The target is a bacterial Nudix hydrolase domain-containing protein.

Target sequence: MGFHDLYRMSSHAVITNHQQQVLLLKATYANQAWGLPGGGLDVGETIHQALLRECQEELGCTVEIAYLSGVYYHSAVNSHAFIFRCYLPEQAQIKLSDEHSAYEWFNLDELTDVQQKRVQDCLSFQGMVQSASF

Starting minibinder sequence: GELRVRLPNGTIVLVEAENAEEELERRGYSEEEIKELLEFFERNFDADEQFALLKLYGKEAYYDAEENRVVFKDPEGFANVLDVLRRQLERARQ

Co-folded model of the target and the binder:
Amino acid sequence: MGFHDLYRMSSHAVITNHQQQVLLLKATYANQAWGLPGGGLDVGETIHQALLRECQEELGCTVEIAYLSGVYYHSAVNSHAFIFRCYLPEQAQIKLSDEHSAYEWFNLDELTDVQQKRVQDCLSFQGMVQSASF
Amino acid sequence: GELRVRLPNGTIVLVEAENAEEELERRGYSEEEIKELLEFFERNFDADEQFALLKLYGKEAYYDAEENRVVFKDPEGFANVLDVLRRQLERARQ
């Protein structure tokens, strides 16, 4: 791989409720997988700008970004996922786009193995950005 | 005949070709391994990564939201996806 190699990049939000359950959205594309709010970068965006745009599109509100907690490489699709701790505005009501059919609050032990790692690193963040490869 | 596999989340993976089962058996995939790899796929790839995997390797595979099915028109595309998943599962176990 050389100078012209390309990577997919995405930004995703870890948002919890008062019970420390994590917000996931059920995609209407791909096999209806549950995933964190977020998505791929558009050309010219920072990872923060992409996060805010995707959450506005998917949740109907502007989230507050607290920190970047980790960056995760998935070799099968040559992607880097950037995971941010985020909060909903105090009186926000989630308003889904057509890209998602549902949202739910998940316990950590209900998450997929990859999401569990990403979310656990985020919620236990101690000031050092984590990285891992899958 | 055609191949149909139900994922734990209820989605059906369909290989829409009369020779699907024969071709996958010839490539060395048992029904049991296919289920294992597809469960790994569901557990280890988010929606965007699943979409990317299909676009990269699936030979025009797509998700049919109305029928809640992932459709492979070509058994070779499905086998290519399974090859990637097998390699990734081996990495995850080390």

All structures and outcomes described here are model predictions, and none comes from an experiment.

## Mutant 1: binder position 43

Basically, p.Arg43Val pushes predicted binding downward, so the starting design remains the current lead. Arg43, in helix 2, makes a backbone hydrogen bond to target Thr112, and with valine the binder cannot be placed reliably. Valine keeps those backbone atoms, but its branching may disturb the local helical geometry.

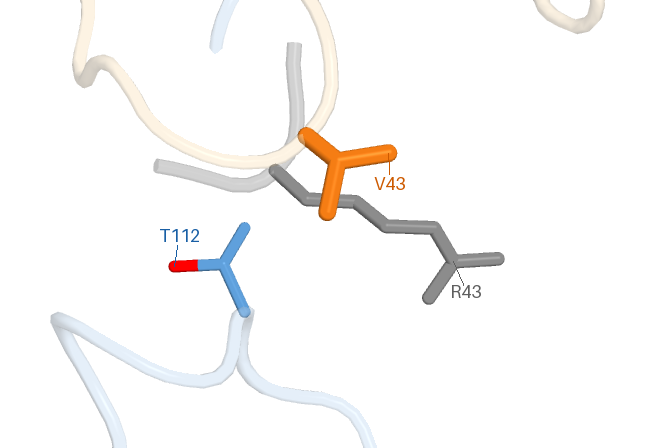
The p.Arg43Val edit near target Thr112, with the old side chain in gray, the new one in orange and the target in blue. In every panel, a dashed line is a polar contact in that particular model; a bond that most other predictions lack is treated as absent in the text.

## Mutant 2: binder positions 44 and 56

Carrying p.Asn44Ile + p.Leu56Trp, the modelled complex appears less stable than the current lead, and both edits are dropped. Asn44 in helix 2 rests against target Val114, and Leu56 in helix 3 against target Val77. The mutant has no dependable binding mode, so we cannot tell whether the lost amide or the bulky indole is responsible.

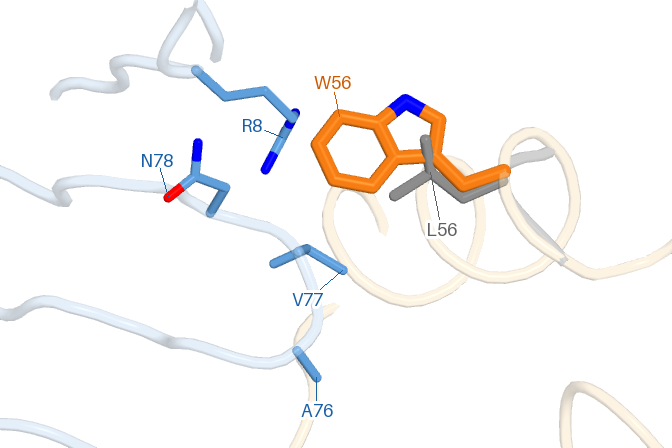
The p.Leu56Trp edit with target Arg8, Ala76, Val77 and Asn78.

## Mutant 3: binder positions 63 and 79

With p.Tyr63Ala + p.Ala79Leu, predicted affinity increases, and this mutant becomes the current lead. Tyr63, on strand 3, lies along the target loop from Thr28 to Gln32 and hydrogen-bonds to Gln32, whereas alanine touches only the loop's Tyr29 and Ala30. Position 79, in helix 4, has no persistent target contact before or after.

Elsewhere, binder Arg43 gains a salt bridge to target Asp113 and binder Asp48 meets target His12, although some other contacts go. Removing the ring may let the binder seat differently, but the two edits are not separated.

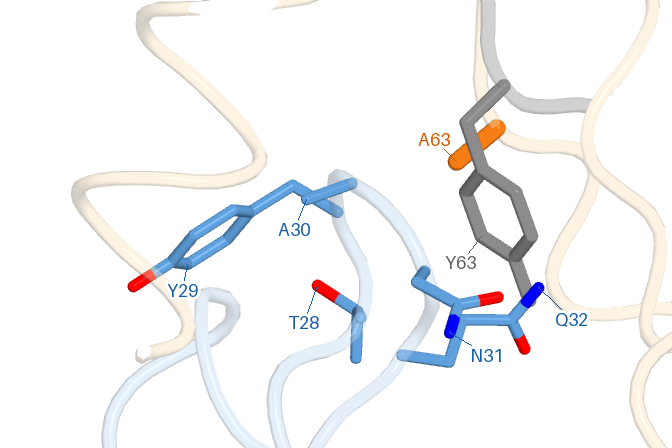
The p.Tyr63Ala edit beside target residues Thr28 to Gln32.

## Mutant 4: binder position 88

Under p.Gln88Glu, interaction with the target is expected to be essentially unaffected, and the current lead stays. This helix 4 glutamate keeps glutamine's hydrogen bond to target Ser75 and its contact with Ala76. It loses the bond to the target's Phe134 backbone, plausibly because a carboxylate has no hydrogen to donate. Binder Asp46 meanwhile trades a salt bridge with target Arg118 for a hydrogen bond to Gln115, so gains and losses may cancel.

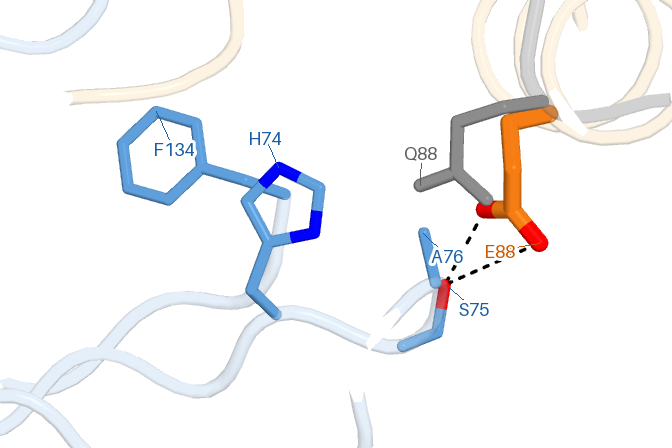
The p.Gln88Glu edit with target Ser75, Ala76 and Phe134.

## Mutant 5: binder position 44

On its own, p.Asn44Ile is predicted to be affinity-lowering, and it is not kept. In the current lead, the Asn44 backbone hydrogen-bonds to target His74. Isoleucine leans on target Val114 instead, and neighbouring binder Phe45 also loses touch with His74. The new hydrophobic contact seems a poor exchange for that hold on the histidine.

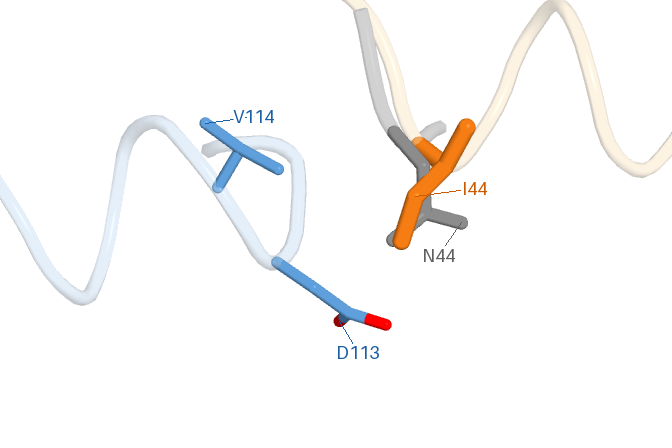
The p.Asn44Ile edit near target Asp113 and Val114.

## Mutant 6: binder positions 43 and 45

Basically, p.Arg43Asn + p.Phe45His pushes computed binding sharply downward, and the current lead stands. Arg43 holds target Asp113 through both backbone hydrogen bonding and a salt bridge, while Phe45, in the following loop, lies against target His74 and Ala76. No trustworthy complex emerges for the mutant. Asparagine lacks arginine's charge and reach, and histidine is more polar than phenylalanine, so either could contribute.

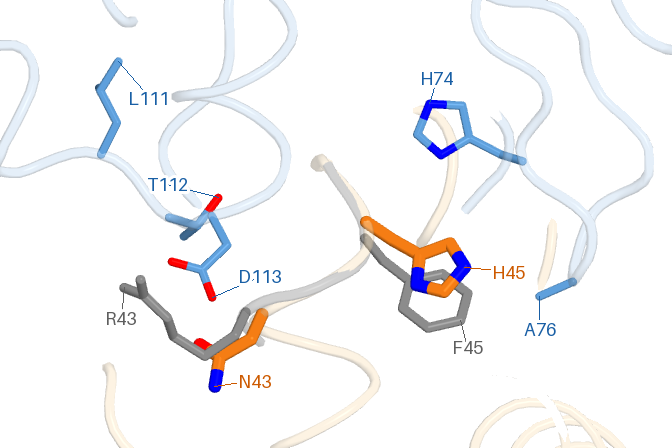
The p.Arg43Asn + p.Phe45His edits with target His74, Ala76, Thr112 and Asp113.

## Mutant 7: binder positions 52 and 70

Carrying p.Ala52Tyr + p.Val70Gln, the predicted complex appears more stable, and both edits pass into the current lead. From helix 3, Ala52 reaches only target Val77, while tyrosine extends to Arg8 and Ser79 as well. On strand 4, Val70 merely grazes target Ala30 and Asn31, whereas glutamine settles against Ala30. Binder Leu7 and Thr11 also pick up target Asn31. Both longer side chains probably fill spare room, though their shares of the gain are unknown.

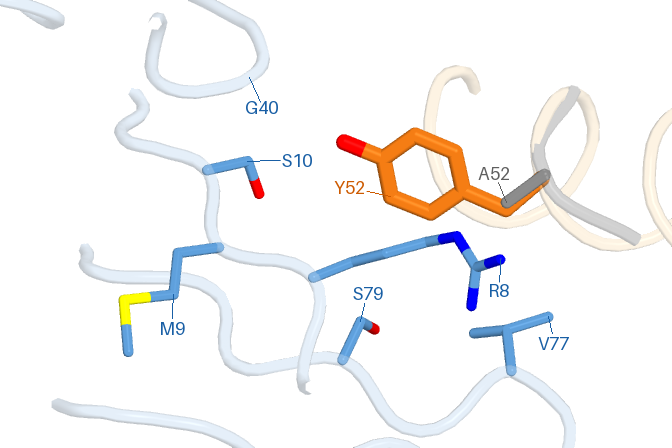
The p.Ala52Tyr edit with target Arg8, Val77 and Ser79 among its neighbours.

## Mutant 8: binder positions 48 and 52

The predicted affinity of p.Asp48Pro + p.Tyr52Phe decreases greatly, so neither edit is retained. Asp48 sits against target His12 and hydrogen-bonds to Tyr29. Proline removes that carboxylate and constrains the backbone early in helix 3, while phenylalanine removes the hydroxyl from the ring facing target Arg8, Val77 and Ser79. The proline is the likelier cause on chemical grounds, but the mutant's placement is too uncertain to interpret.

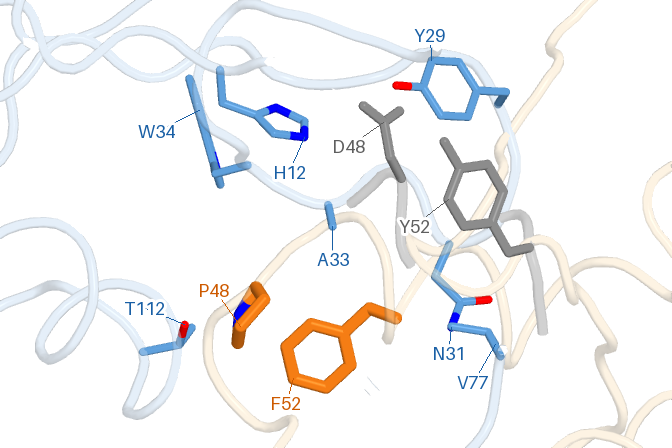
The p.Asp48Pro + p.Tyr52Phe edits laid onto the earlier design's pose, with target His12, Tyr29 and Val77.

## Mutant 9: binder position 70

Under p.Gln70Ala, interaction is predicted to be strongly disfavoured, and the current lead keeps its glutamine. Cutting back the side chain that meets target Ala30 leaves no well-defined complex. Since valine also falls short of a full contact, reach seems to matter here.

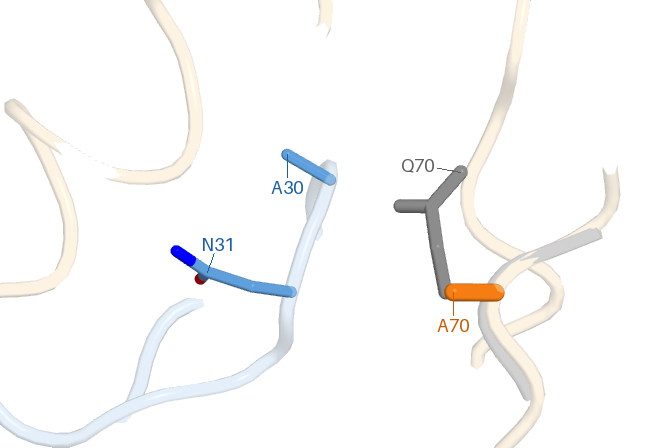
The p.Gln70Ala edit beside target Ala30 and Asn31.

## Mutant 10: binder position 53

Mutant p.Leu53Ile is computed to be strongly affinity-lowering and is set aside. Leucine touches target Val77, and isoleucine adds Ala76, so the local contacts do not explain the drop. Farther off, binder Arg43 loses its salt bridge to target Asp113 and its backbone bond with Val114. Branching close to the helix 3 backbone may shift how the whole binder sits.

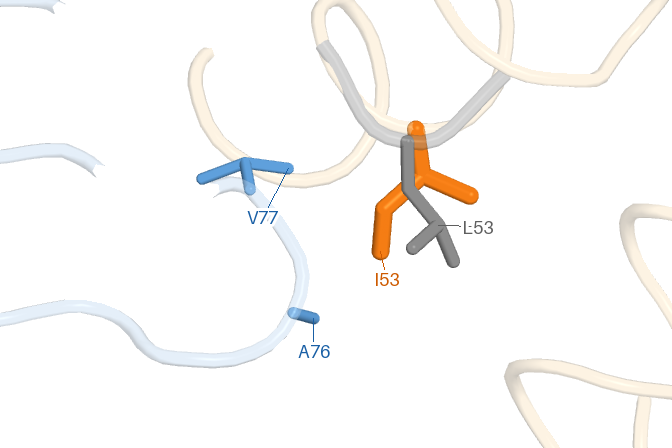
The p.Leu53Ile edit with target Ala76 and Val77.

## Mutant 11: binder position 56

Basically, p.Leu56Gln moves predicted binding downward, and leucine stays. Leu56 nestles against target Arg8 and Val77, whereas glutamine gives up that packing for a hydrogen bond to Arg8. Nonpolar contact seems more useful here, perhaps because an amide must shed water to make its bond.

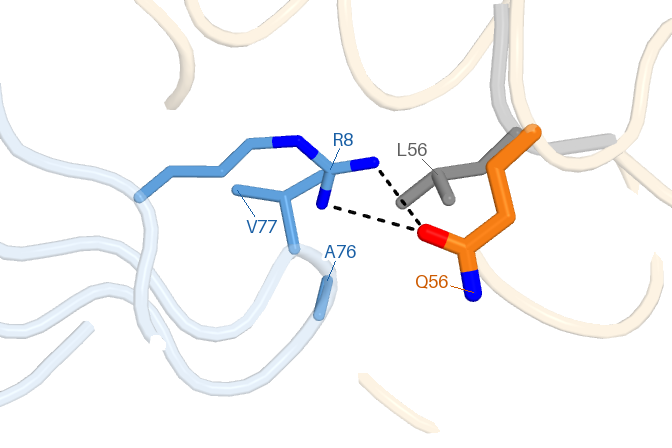
The p.Leu56Gln edit with target Arg8, Ala76 and Val77.

## Mutant 12: binder position 84

Carrying p.Val84Ala, the modelled complex appears far less stable, and the current lead is unchanged. Val84, in helix 4, only brushes target Ala76, and alanine makes no lasting contact. Binder Arg43 also loses its backbone bond with target Val114, and binder Leu56 leaves target Arg8. So large an effect suggests that valine helps support the binding surface.

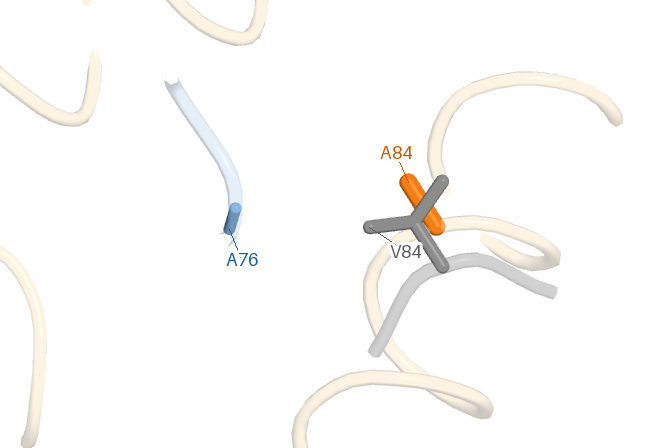
The p.Val84Ala edit near target Ala76.

## Mutant 13: binder position 7

With p.Leu7Ala, computed affinity falls steeply, and the edit is discarded. Leu7, on strand 1, rests on target Asn31, and the alanine mutant finds no convincing position on the target. Leucine's bulk may both cover that loop residue and steady the binder's own sheet.

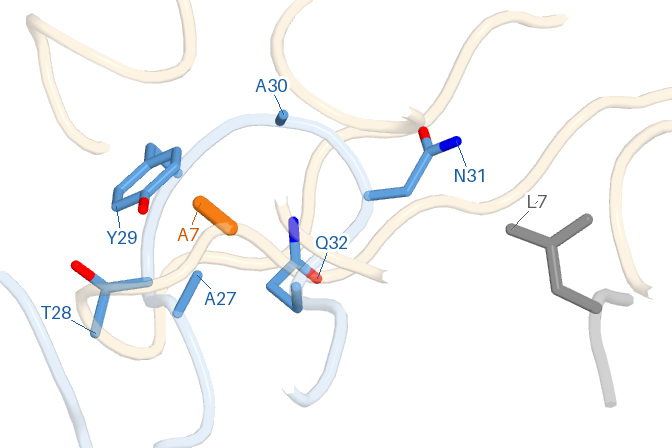
The p.Leu7Ala edit laid onto the earlier design's pose, beside target residues Ala27 to Gln32.

## Mutant 14: binder position 88

Under p.Gln88Glu, now made alongside Tyr52 and Gln70, interaction is predicted to be favoured, and this mutant becomes the current lead. Glutamate keeps the contact with target Ala76 but loses glutamine's hydrogen bond to Ser75, while binder Arg91 gains a bond to the target's Phe134 backbone. The carboxylate may orient this arginine, a helical turn away. The same edit is neutral in mutant 4, so any such benefit depends on the surrounding design.

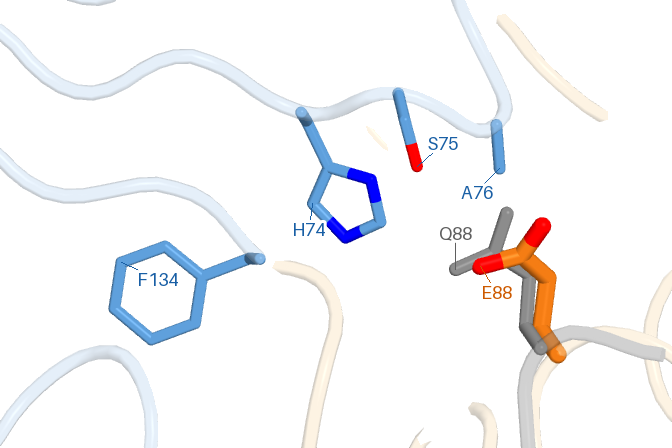
The p.Gln88Glu edit with target His74, Ser75, Ala76 and Phe134.

## Mutant 15: binder positions 49 and 88

Mutant p.Glu49His + p.Glu88His is predicted to be severely affinity-lowering and goes no further. Glu49, in helix 3, contacts target His74 and forms a salt bridge with Arg118. A largely neutral histidine touches target His74 and Val77 but loses the bridge. Binder His88 adds target Ser75 to the existing Ala76 contact, while binder Arg43 lets go of target Asp113. Lost charge pairing is a reasonable explanation, though neither edit is tested alone.

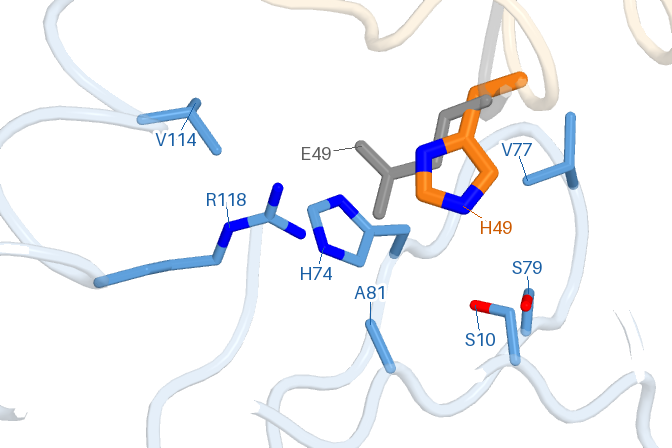
The p.Glu49His edit with target His74, Val77 and Arg118 among its neighbours.

## Mutant 16: binder positions 52 and 53

Basically, p.Tyr52Leu + p.Leu53Phe leaves predicted binding about where it is, so the current lead is retained. Leu52 keeps target Arg8 and Val77 but no longer reaches Ser79, while Phe53 spreads from target Val77 onto Ala76. The changes may offset each other. In this pairing at least, position 52 does not need a ring, and position 53 can accommodate one.

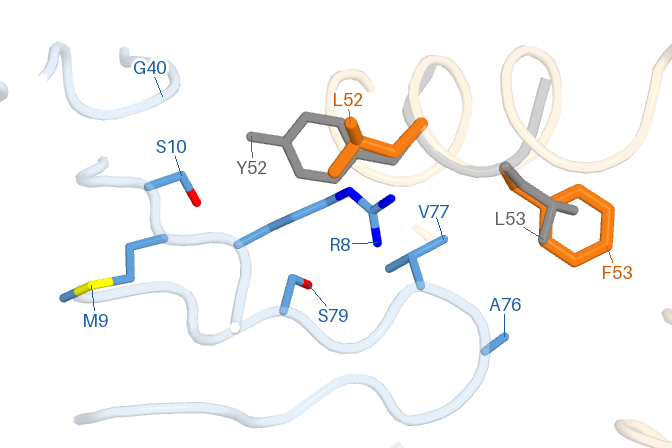
The p.Tyr52Leu + p.Leu53Phe edits with target Arg8, Ala76, Val77 and Ser79.

## Mutant 17: binder positions 63 and 69

Carrying p.Ala63Tyr + p.Arg69Val, the computed complex appears much less stable than the current lead, and both edits are rejected. The restored tyrosine spreads along the target's Thr28 to Gln32 loop but misses Ala30, which alanine touches. On strand 4, Val69 lacks the backbone hydrogen bond that Arg69 makes to target Gln32. Binder Leu7, Asn9 and Thr11 also lose contacts with this loop. The ring may displace its neighbours, which would fit mutant 3, but the valine could also be responsible.

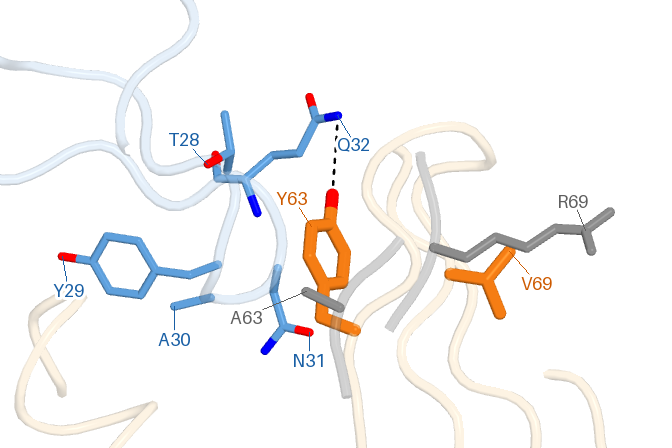
The p.Ala63Tyr + p.Arg69Val edits beside target residues Thr28 to Gln32.

## Mutant 18: binder positions 45 and 56

The predicted affinity of p.Phe45Leu + p.Leu56Ala decreases sharply, and the current lead holds. Phe45 covers target His74 and Ala76, and Leu56 covers target Arg8 and Val77. With both shortened, no reliable arrangement emerges, probably because too much nonpolar surface is removed. Their separate costs are unknown.

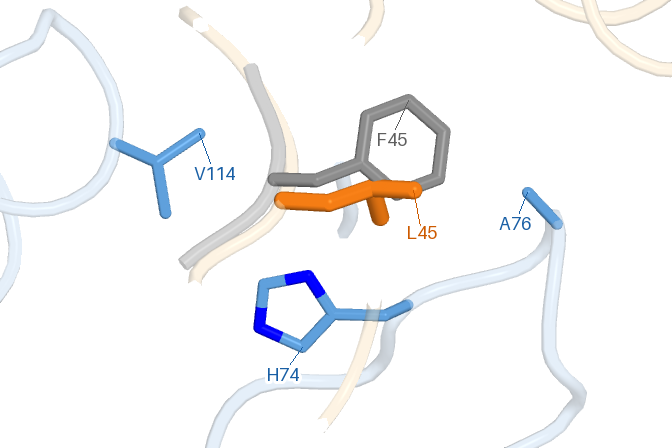
The p.Phe45Leu edit with target His74, Ala76 and Val114.

## The resulting design

The best design overall is mutant 14, which carries p.Ala52Tyr + p.Tyr63Ala + p.Val70Gln + p.Ala79Leu + p.Gln88Glu. It is predicted to bind far better than the starting design, and its interface is modelled with confidence.

Final sequence: GELRVRLPNGTIVLVEAENAEEELERRGYSEEEIKELLEFFERNFDADEQFYLLKLYGKEAYADAEENRQVFKDPEGFLNVLDVLRRELERARQ

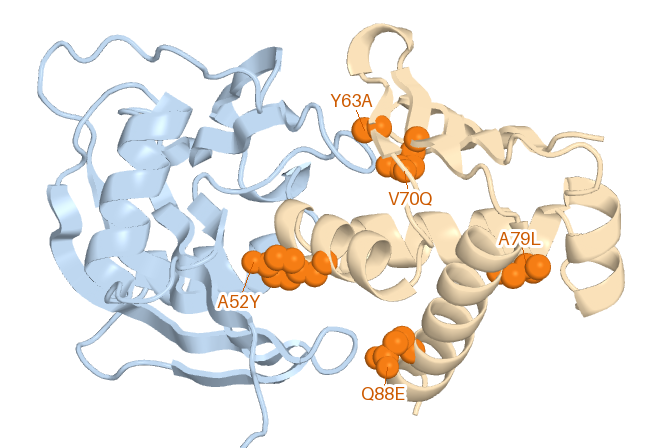
The whole final complex, with the target in pale blue, the binder in pale orange and the side chains that differ from the start as orange spheres.

## What this target wants from a binder

The predictions favour substantial hydrophobic or aromatic side chains around target His74, Ala76, Val77 and Arg8, supplied by binder Phe45, Tyr52, Leu53 and Leu56, with Leu52 and Phe53 together an acceptable alternative. Around this patch they favour keeping the polar anchors: binder Arg43 with target Asp113, the binder's Asn44 backbone with target His74, binder Asp48 with target Tyr29, and binder Glu49 with target Arg118.

Along the target's Thr28 to Gln32 loop, the preferred binder has leucine's bulk at 7, glutamine's reach at 70 and probably a small residue at 63, although that position is never changed alone. In helix 4, the predictions favour Val84 and, in the final context, Glu88 near Arg91.

They argue against beta-branched replacements at binder positions 43, 44 and 53, glutamine at 56, and alanine at 7, 70 or 84. Proline at 48 and histidine at 45 or 49 are also suspect, though seen only in paired edits. A new local contact deserves caution whenever it comes with the loss of an anchor elsewhere.